# Nanobody design against ubiquitin conjugation factor E4 A

The target is a portion of ubiquitin conjugation factor E4 A, a U-box ubiquitin ligase. Its site is made mostly of loops and combines acidic and hydrophobic side chains. The binder is a 125-residue nanobody, and both chains are numbered sequentially.

Target sequence: MTNIKHNRSTYFFVINTVKIKTHIIAVQQKENDAVYDDAPDEYLDPITSTLMVDPVMLPSSRQIIDRSTIARHLLSDQTDPFNRNPLRMQDVIPQSELKQEIEQWKMSRHRQQS

Starting nanobody: QVQLVESGGGSVQAGGSLRLSCAASGQTLSNYIAGWFRQAPGKEREGVAALQSMFDRTYYADSVKGRFTVSLDNAKNTVYLQMNSLKPEDTALYYCAALPLGHTFRRFFARADYWGQGTQVTVSA

All structures here are computed, and each outcome is deduced from how a model rates the interface, not from experiment.

At the start, the nanobody's CDR2 loop places Gln52 against target Pro46, Arg57 against Ile47, and Phe55 against Ile47, Pro81 and Phe82. In CDR3, Leu101 rests on target Phe82, Thr104 meets Leu44 and Ser49, and Arg106 reaches Asp41. Each mutant is made from the best design so far and compared with it.

## The acidic patch and the Ile47 surface

Arg106Met greatly reduces predicted binding. The arginine forms a salt bridge with target Asp41 and hydrogen bonds to the backbone of Asp37 and Ala39. Methionine can reproduce neither interaction, which may explain why the mutant has no reliable pose.

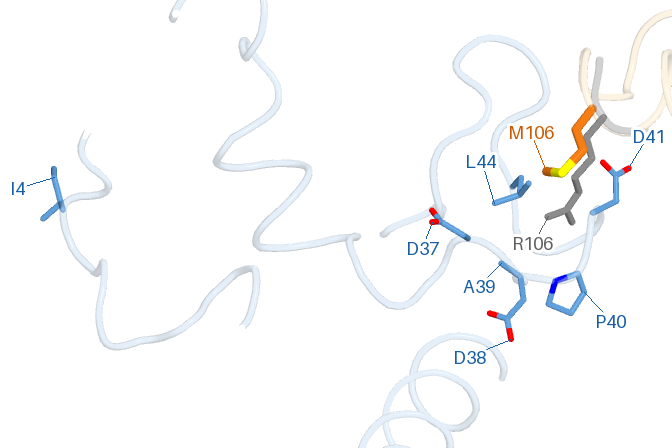
Arg106Met near target Asp37, Ala39 and Asp41, with the old side chain gray, the new one orange and target residues blue. Each close-up shows one of several predicted models, with close polar atoms joined by dashes; the description keeps to bonds found in a majority of the models.

With Phe55Arg/Ala110Ser, predicted binding is much weaker, and the placement becomes uncertain. A charge replaces the ring covering target Ile47, Pro81 and Phe82. That is the likelier cause, since Ala110 has no consistent contact, but the replacements are not separated.

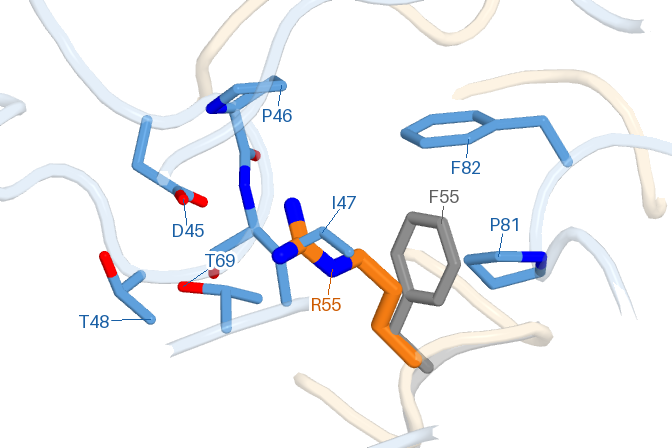
Phe55Arg on the earlier pose, beside target Ile47, Pro81 and Phe82.

Arg111Asp leaves predicted binding essentially unchanged and is not kept. Neither side chain steadily touches the target. The nanobody shifts, trading Arg106's salt bridge with target Asp41 for hydrogen bonds from His103 and Thr104, an exchange that may roughly balance.

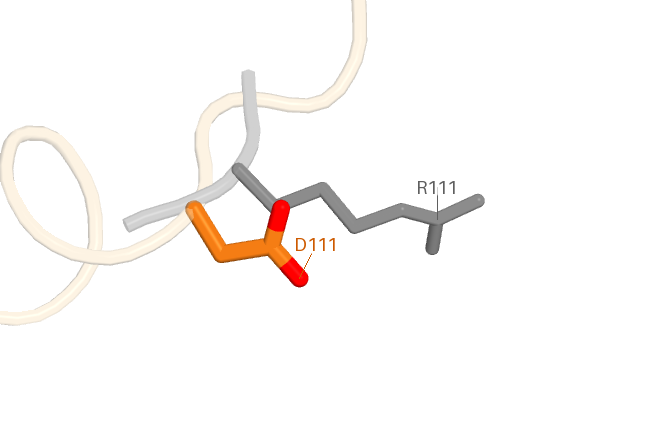
Arg111Asp, with no target residue close enough to draw.

Gln52Tyr is predicted to be harmful. Glutamine hydrogen bonds to the backbone of target Pro46, whereas the tyrosine mutant has no dependable pose. The rigid ring may be unable to put a donor in the same place.

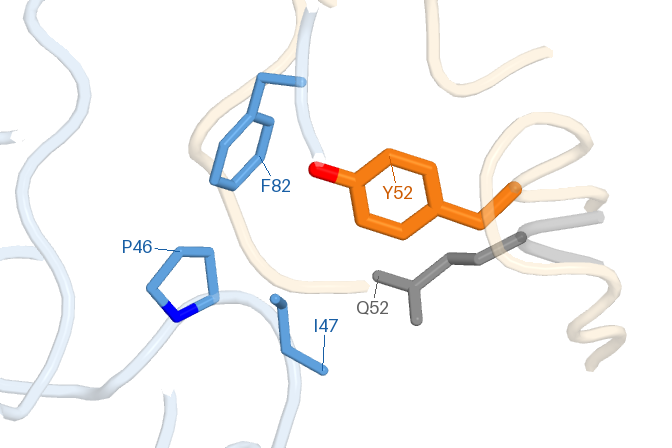
Gln52Tyr beside target Pro46, Ile47 and Phe82.

Arg106Tyr improves predicted binding and becomes the best design so far. The arginine's polar contacts give way to a ring lying against target Leu44. In the shifted pose, binder His103 and Thr104 hydrogen bond to Asp41, so the acid still has partners. Tyrosine seems to support this arrangement in a way methionine does not.

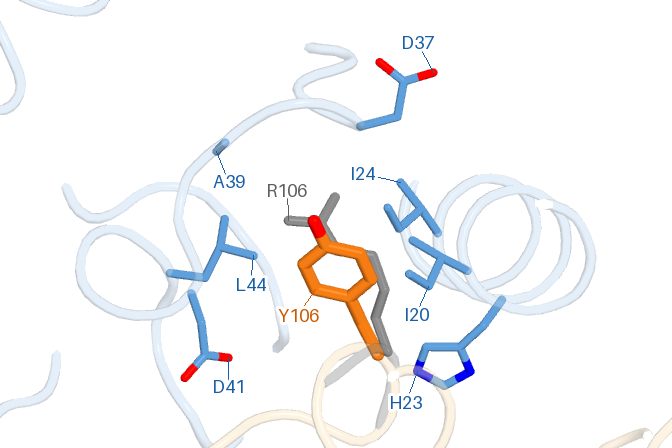
Arg106Tyr on the new pose, near target Asp37, Asp41 and Leu44.

## Around target Ser49 and Phe82

Predicted binding is sharply reduced by Arg57Ala/Phe109Trp, and no convincing pose remains. Alanine removes a long side chain from target Ile47, while tryptophan adds bulk at a position without steady contact. Either could be responsible.

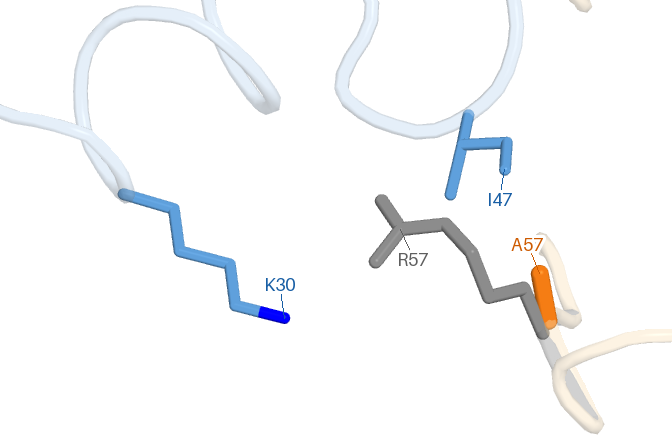
Arg57Ala on the earlier pose, near target Lys30 and Ile47.

Tyr59Gly/Phe105Tyr gives weaker predicted binding. Originally Tyr59 has no lasting contact and Phe105 only grazes target Ser49. The mutant docks differently, with Tyr105 against target Phe13 and Gly59 brushing Phe12 and Phe13. These new contacts apparently do not compensate for leaving the earlier pose.

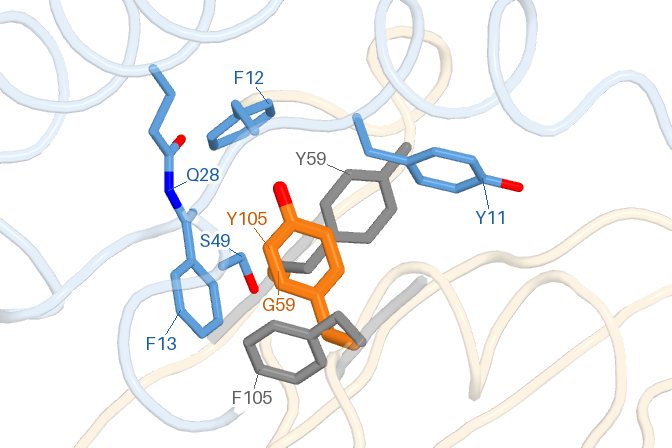
Tyr59Gly/Phe105Tyr on the new pose, with target Phe12, Phe13 and Ser49.

For Leu101Ala/Phe105Pro, predicted binding is reduced. Leu101 lies against target Phe82 and makes a backbone hydrogen bond to Gln63, but alanine only skims Pro46 and Phe82. Pro105 remains marginal at Ser49, and binder Tyr106 loses Leu44 as the pose shifts. Poorer packing is a plausible cause, although proline may also distort the loop.

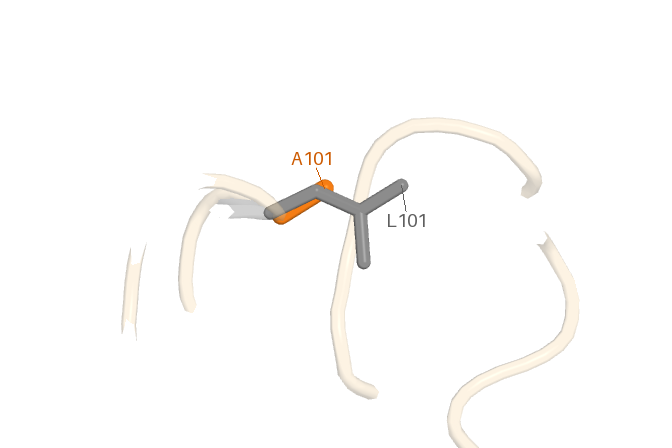
Leu101Ala on the new pose, with no target residue near enough to show.

Thr104Ser/Arg111Asn is predicted to be helpful, and both replacements are carried forward. Serine preserves threonine's backbone and side-chain hydrogen bonds to target Asp41, as well as its packing with Leu44 and Ser49. Position 111 still lacks steady contact. A shift lets the backbone of binder Phe105 hydrogen bond to Ser49, a possible benefit that cannot be assigned to either replacement alone.

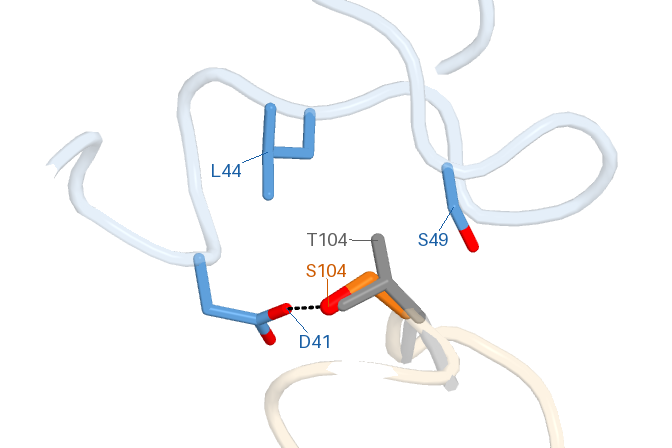
Thr104Ser on the new pose, among target Asp41, Leu44 and Ser49.

Phe55Leu/Tyr106Met makes predicted binding far weaker, leaving the pose unresolved. Two rings disappear together, one from target Ile47, Pro81 and Phe82, the other from Leu44 and Ser49. Hydrophobic character alone may be insufficient without their broad, flat shapes.

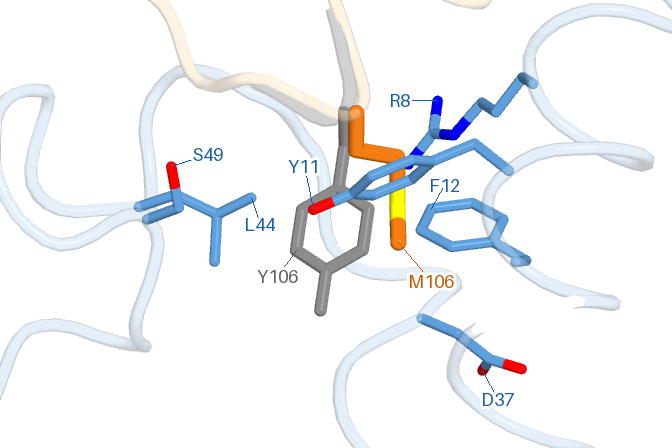
Tyr106Met on the earlier pose, near target Asp37, Leu44 and Ser49.

Phe55Leu/Leu101Pro is predicted to be very harmful. Both original side chains contact target Phe82, and the mutant finds no trustworthy placement. Leucine covers less surface than phenylalanine and proline constrains the backbone, so either replacement could disrupt this cluster.

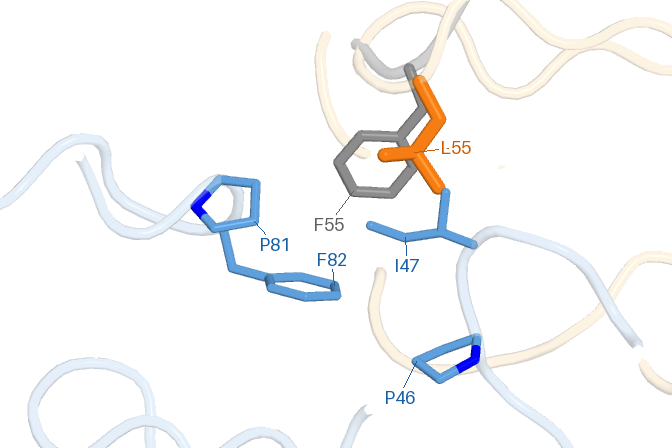
Phe55Leu on the earlier pose, facing target Ile47, Pro81 and Phe82.

## Facing target Asp37

With Ala110Arg, predicted binding is stronger, making this the best design so far. Alanine has no regular contact, whereas arginine, in an adjusted pose, hydrogen bonds to the backbone of target Asp37. Its reach and positive charge probably suit this acidic stretch.

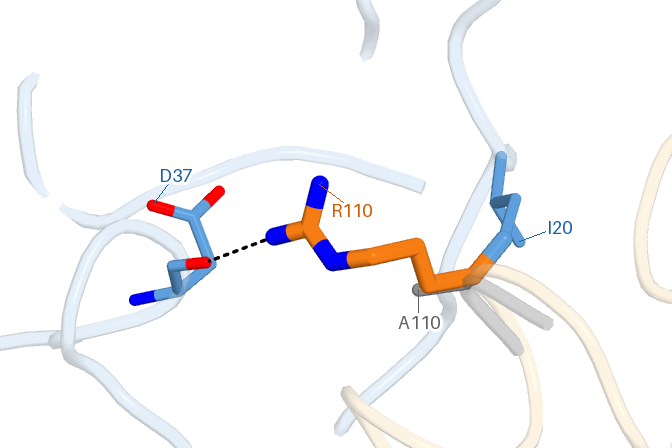
Ala110Arg on the new pose, near target Ile20 and Asp37.

Tyr106Arg greatly reduces predicted binding. Tyrosine now lies against target Asp37 and Ser49. The restored arginine regains its bonds to the Asp37 and Ala39 backbone, contacts Leu44, and forms a salt bridge with Asp41, as does binder Arg110. However, binder His103 and Ser104 lose their hydrogen bonds to Asp41. This suggests that two salt bridges are a poor substitute for the close fit of the loop.

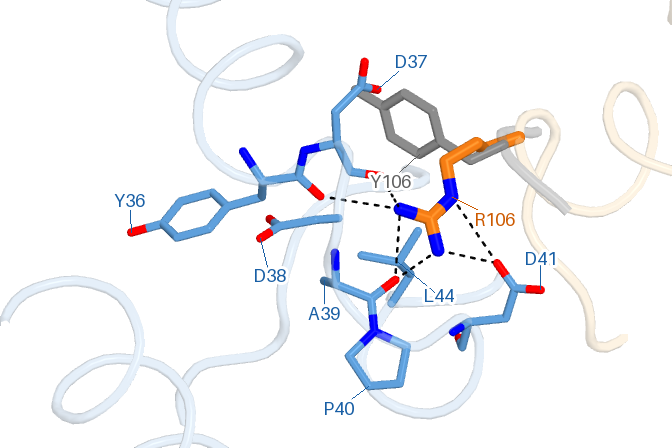
Tyr106Arg beside target Asp37, Ala39, Asp41 and Leu44.

Predicted binding is much weaker for Leu101Asp/Tyr106Phe, which has no well-defined pose. Aspartate puts a charge where leucine lightly touches target Gln63 and Phe82, while phenylalanine removes the hydroxyl from the ring beside Asp37 and Ser49. The pair cannot establish whether that hydroxyl matters.

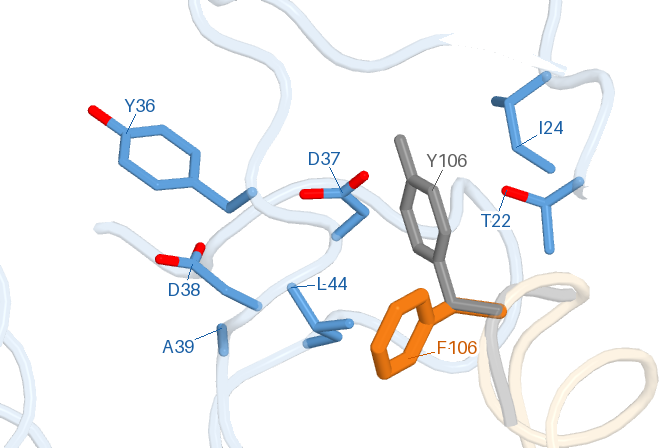
Tyr106Phe on the earlier pose, near target Tyr36, Asp37 and Leu44.

## The flanks of CDR3 and the edge of CDR2

Gly102Tyr is predicted to be strongly harmful. Glycine sits in glancing contact with target Asp41, Pro46, Gln63 and Phe82, and the mutant cannot be placed reliably. There is probably too little room for a ring, or the loop may need glycine's flexibility.

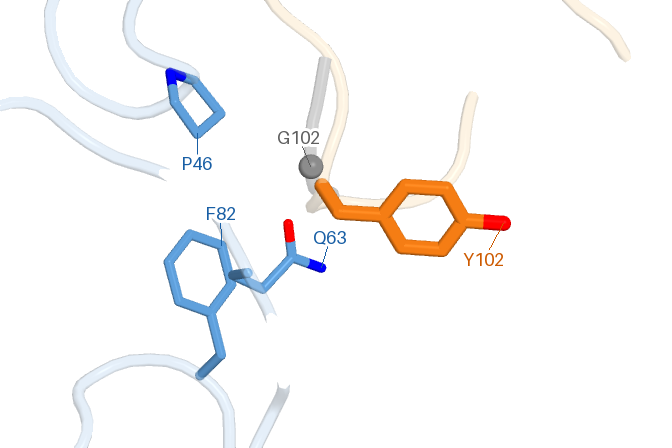
Gly102Tyr on the earlier pose, among target Pro46, Gln63 and Phe82.

Phe55Ile/Asn111Arg leaves predicted binding severely reduced and the pose in doubt. Branched isoleucine may cover target Ile47, Pro81 and Phe82 less well than the ring. Yet the mutant also reverses a replacement from an earlier helpful pair, so position 111 may contribute despite lacking steady contact.

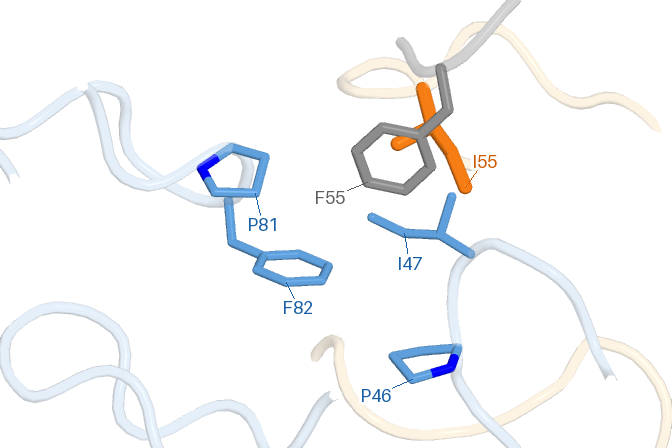
Phe55Ile beside target Ile47, Pro81 and Phe82.

Asn111Val on its own makes predicted binding far weaker. The pose shifts, but neither residue consistently touches the target, so contacts do not explain the loss. An indirect effect on the shape of CDR3 is possible.

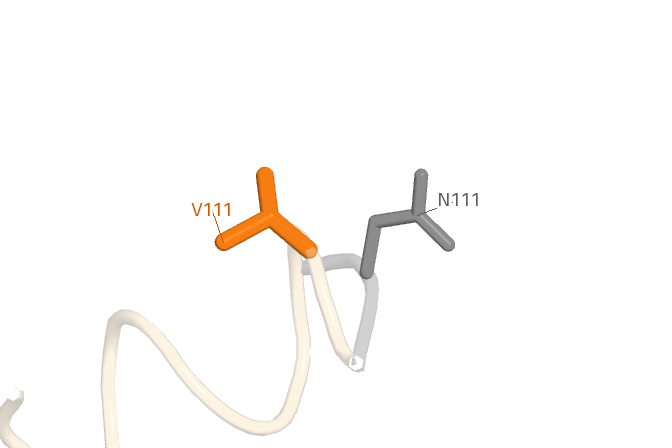
Asn111Val on the new pose, with no target residue close enough to appear.

Predicted binding is improved by Arg57Lys/Tyr59Leu, and both replacements are retained. Arginine lies against target Ile47 and Thr48, lysine against Ile47 alone, and position 59 has no steady contact before or after. The pose shifts, but the contacts reveal neither the source of the gain nor which replacement supplies it.

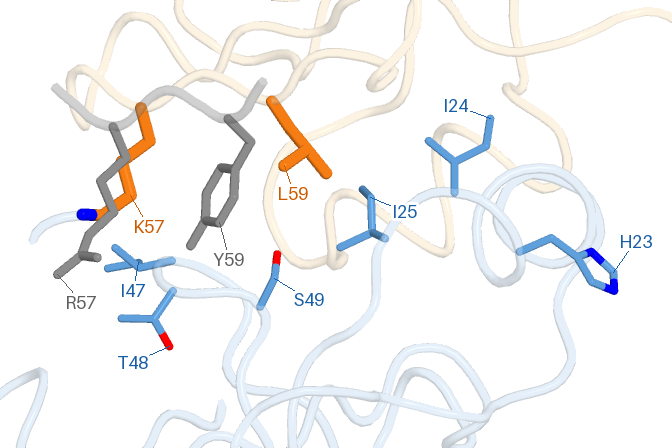
Arg57Lys/Tyr59Leu near target Ile47, Thr48 and Ser49.

Leu101Phe/Phe105Leu is predicted to be very harmful. Phe101 still meets target Phe82, but binder Phe55 loses that contact, perhaps through crowding. Leu105 keeps the backbone hydrogen bond to target Ser49 without the ring's packing, and binder Arg110 loses its bond to Asp37. The damage could stem from either replacement.

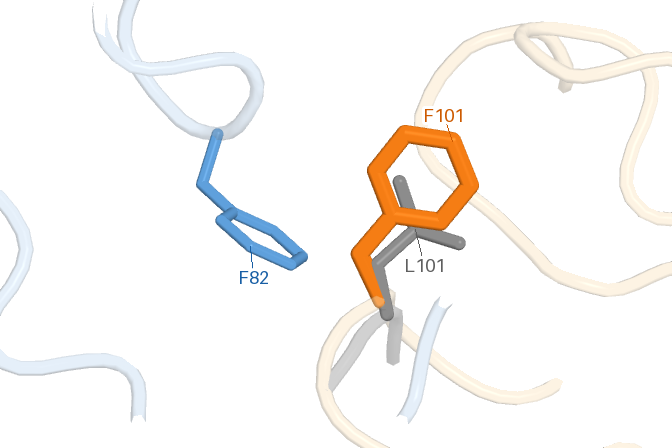
Leu101Phe next to target Phe82.

## What the target wants from a binder

The best design overall carries Arg57Lys/Tyr59Leu/Thr104Ser/Arg106Tyr/Ala110Arg/Arg111Asn. Its interface is modelled with confidence, and its predicted binding is much stronger than that of the starting nanobody.

Final nanobody: QVQLVESGGGSVQAGGSLRLSCAASGQTLSNYIAGWFRQAPGKEREGVAALQSMFDKTLYADSVKGRFTVSLDNAKNTVYLQMNSLKPEDTALYYCAALPLGHSFYRFFRNADYWGQGTQVTVSA

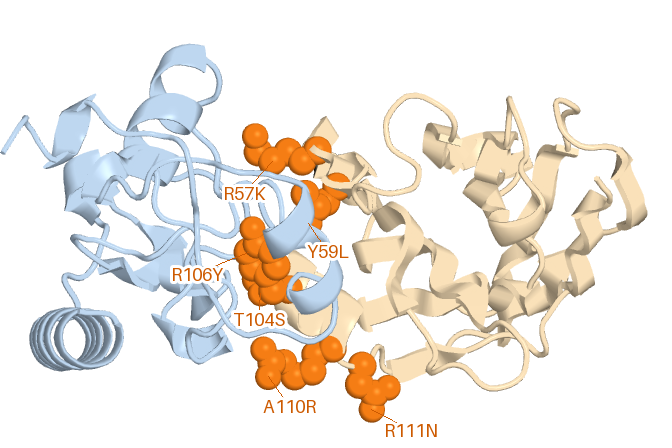
The final complex, with the target pale blue, the binder pale orange and side chains that differ from the start as orange spheres.

On the target's hydrophobic surface of Ile47, Pro81 and Phe82, the predictions favor a ring at binder position 55, leucine at 101 and a long side chain such as lysine at 57. That evidence comes from paired replacements. Single replacements support Gln52, which bonds to the target's Pro46 backbone, and the compact Gly102.

At the acidic patch, the predictions favor hydrogen bonds to target Asp41 from binder His103 and a small hydroxyl residue at 104, with Arg107 packed alongside. Binder Phe105 and Tyr106 lie against target Ser49, and Arg110 reaches the Asp37 backbone.

The predictions argue against bulk at binder positions 52 and 102, methionine or a restored arginine at 106, and valine in place of Asn111, even though that position has no steady contact. More tentatively, they disfavor losing the ring at 55 or putting a charge on the hydrophobic surface.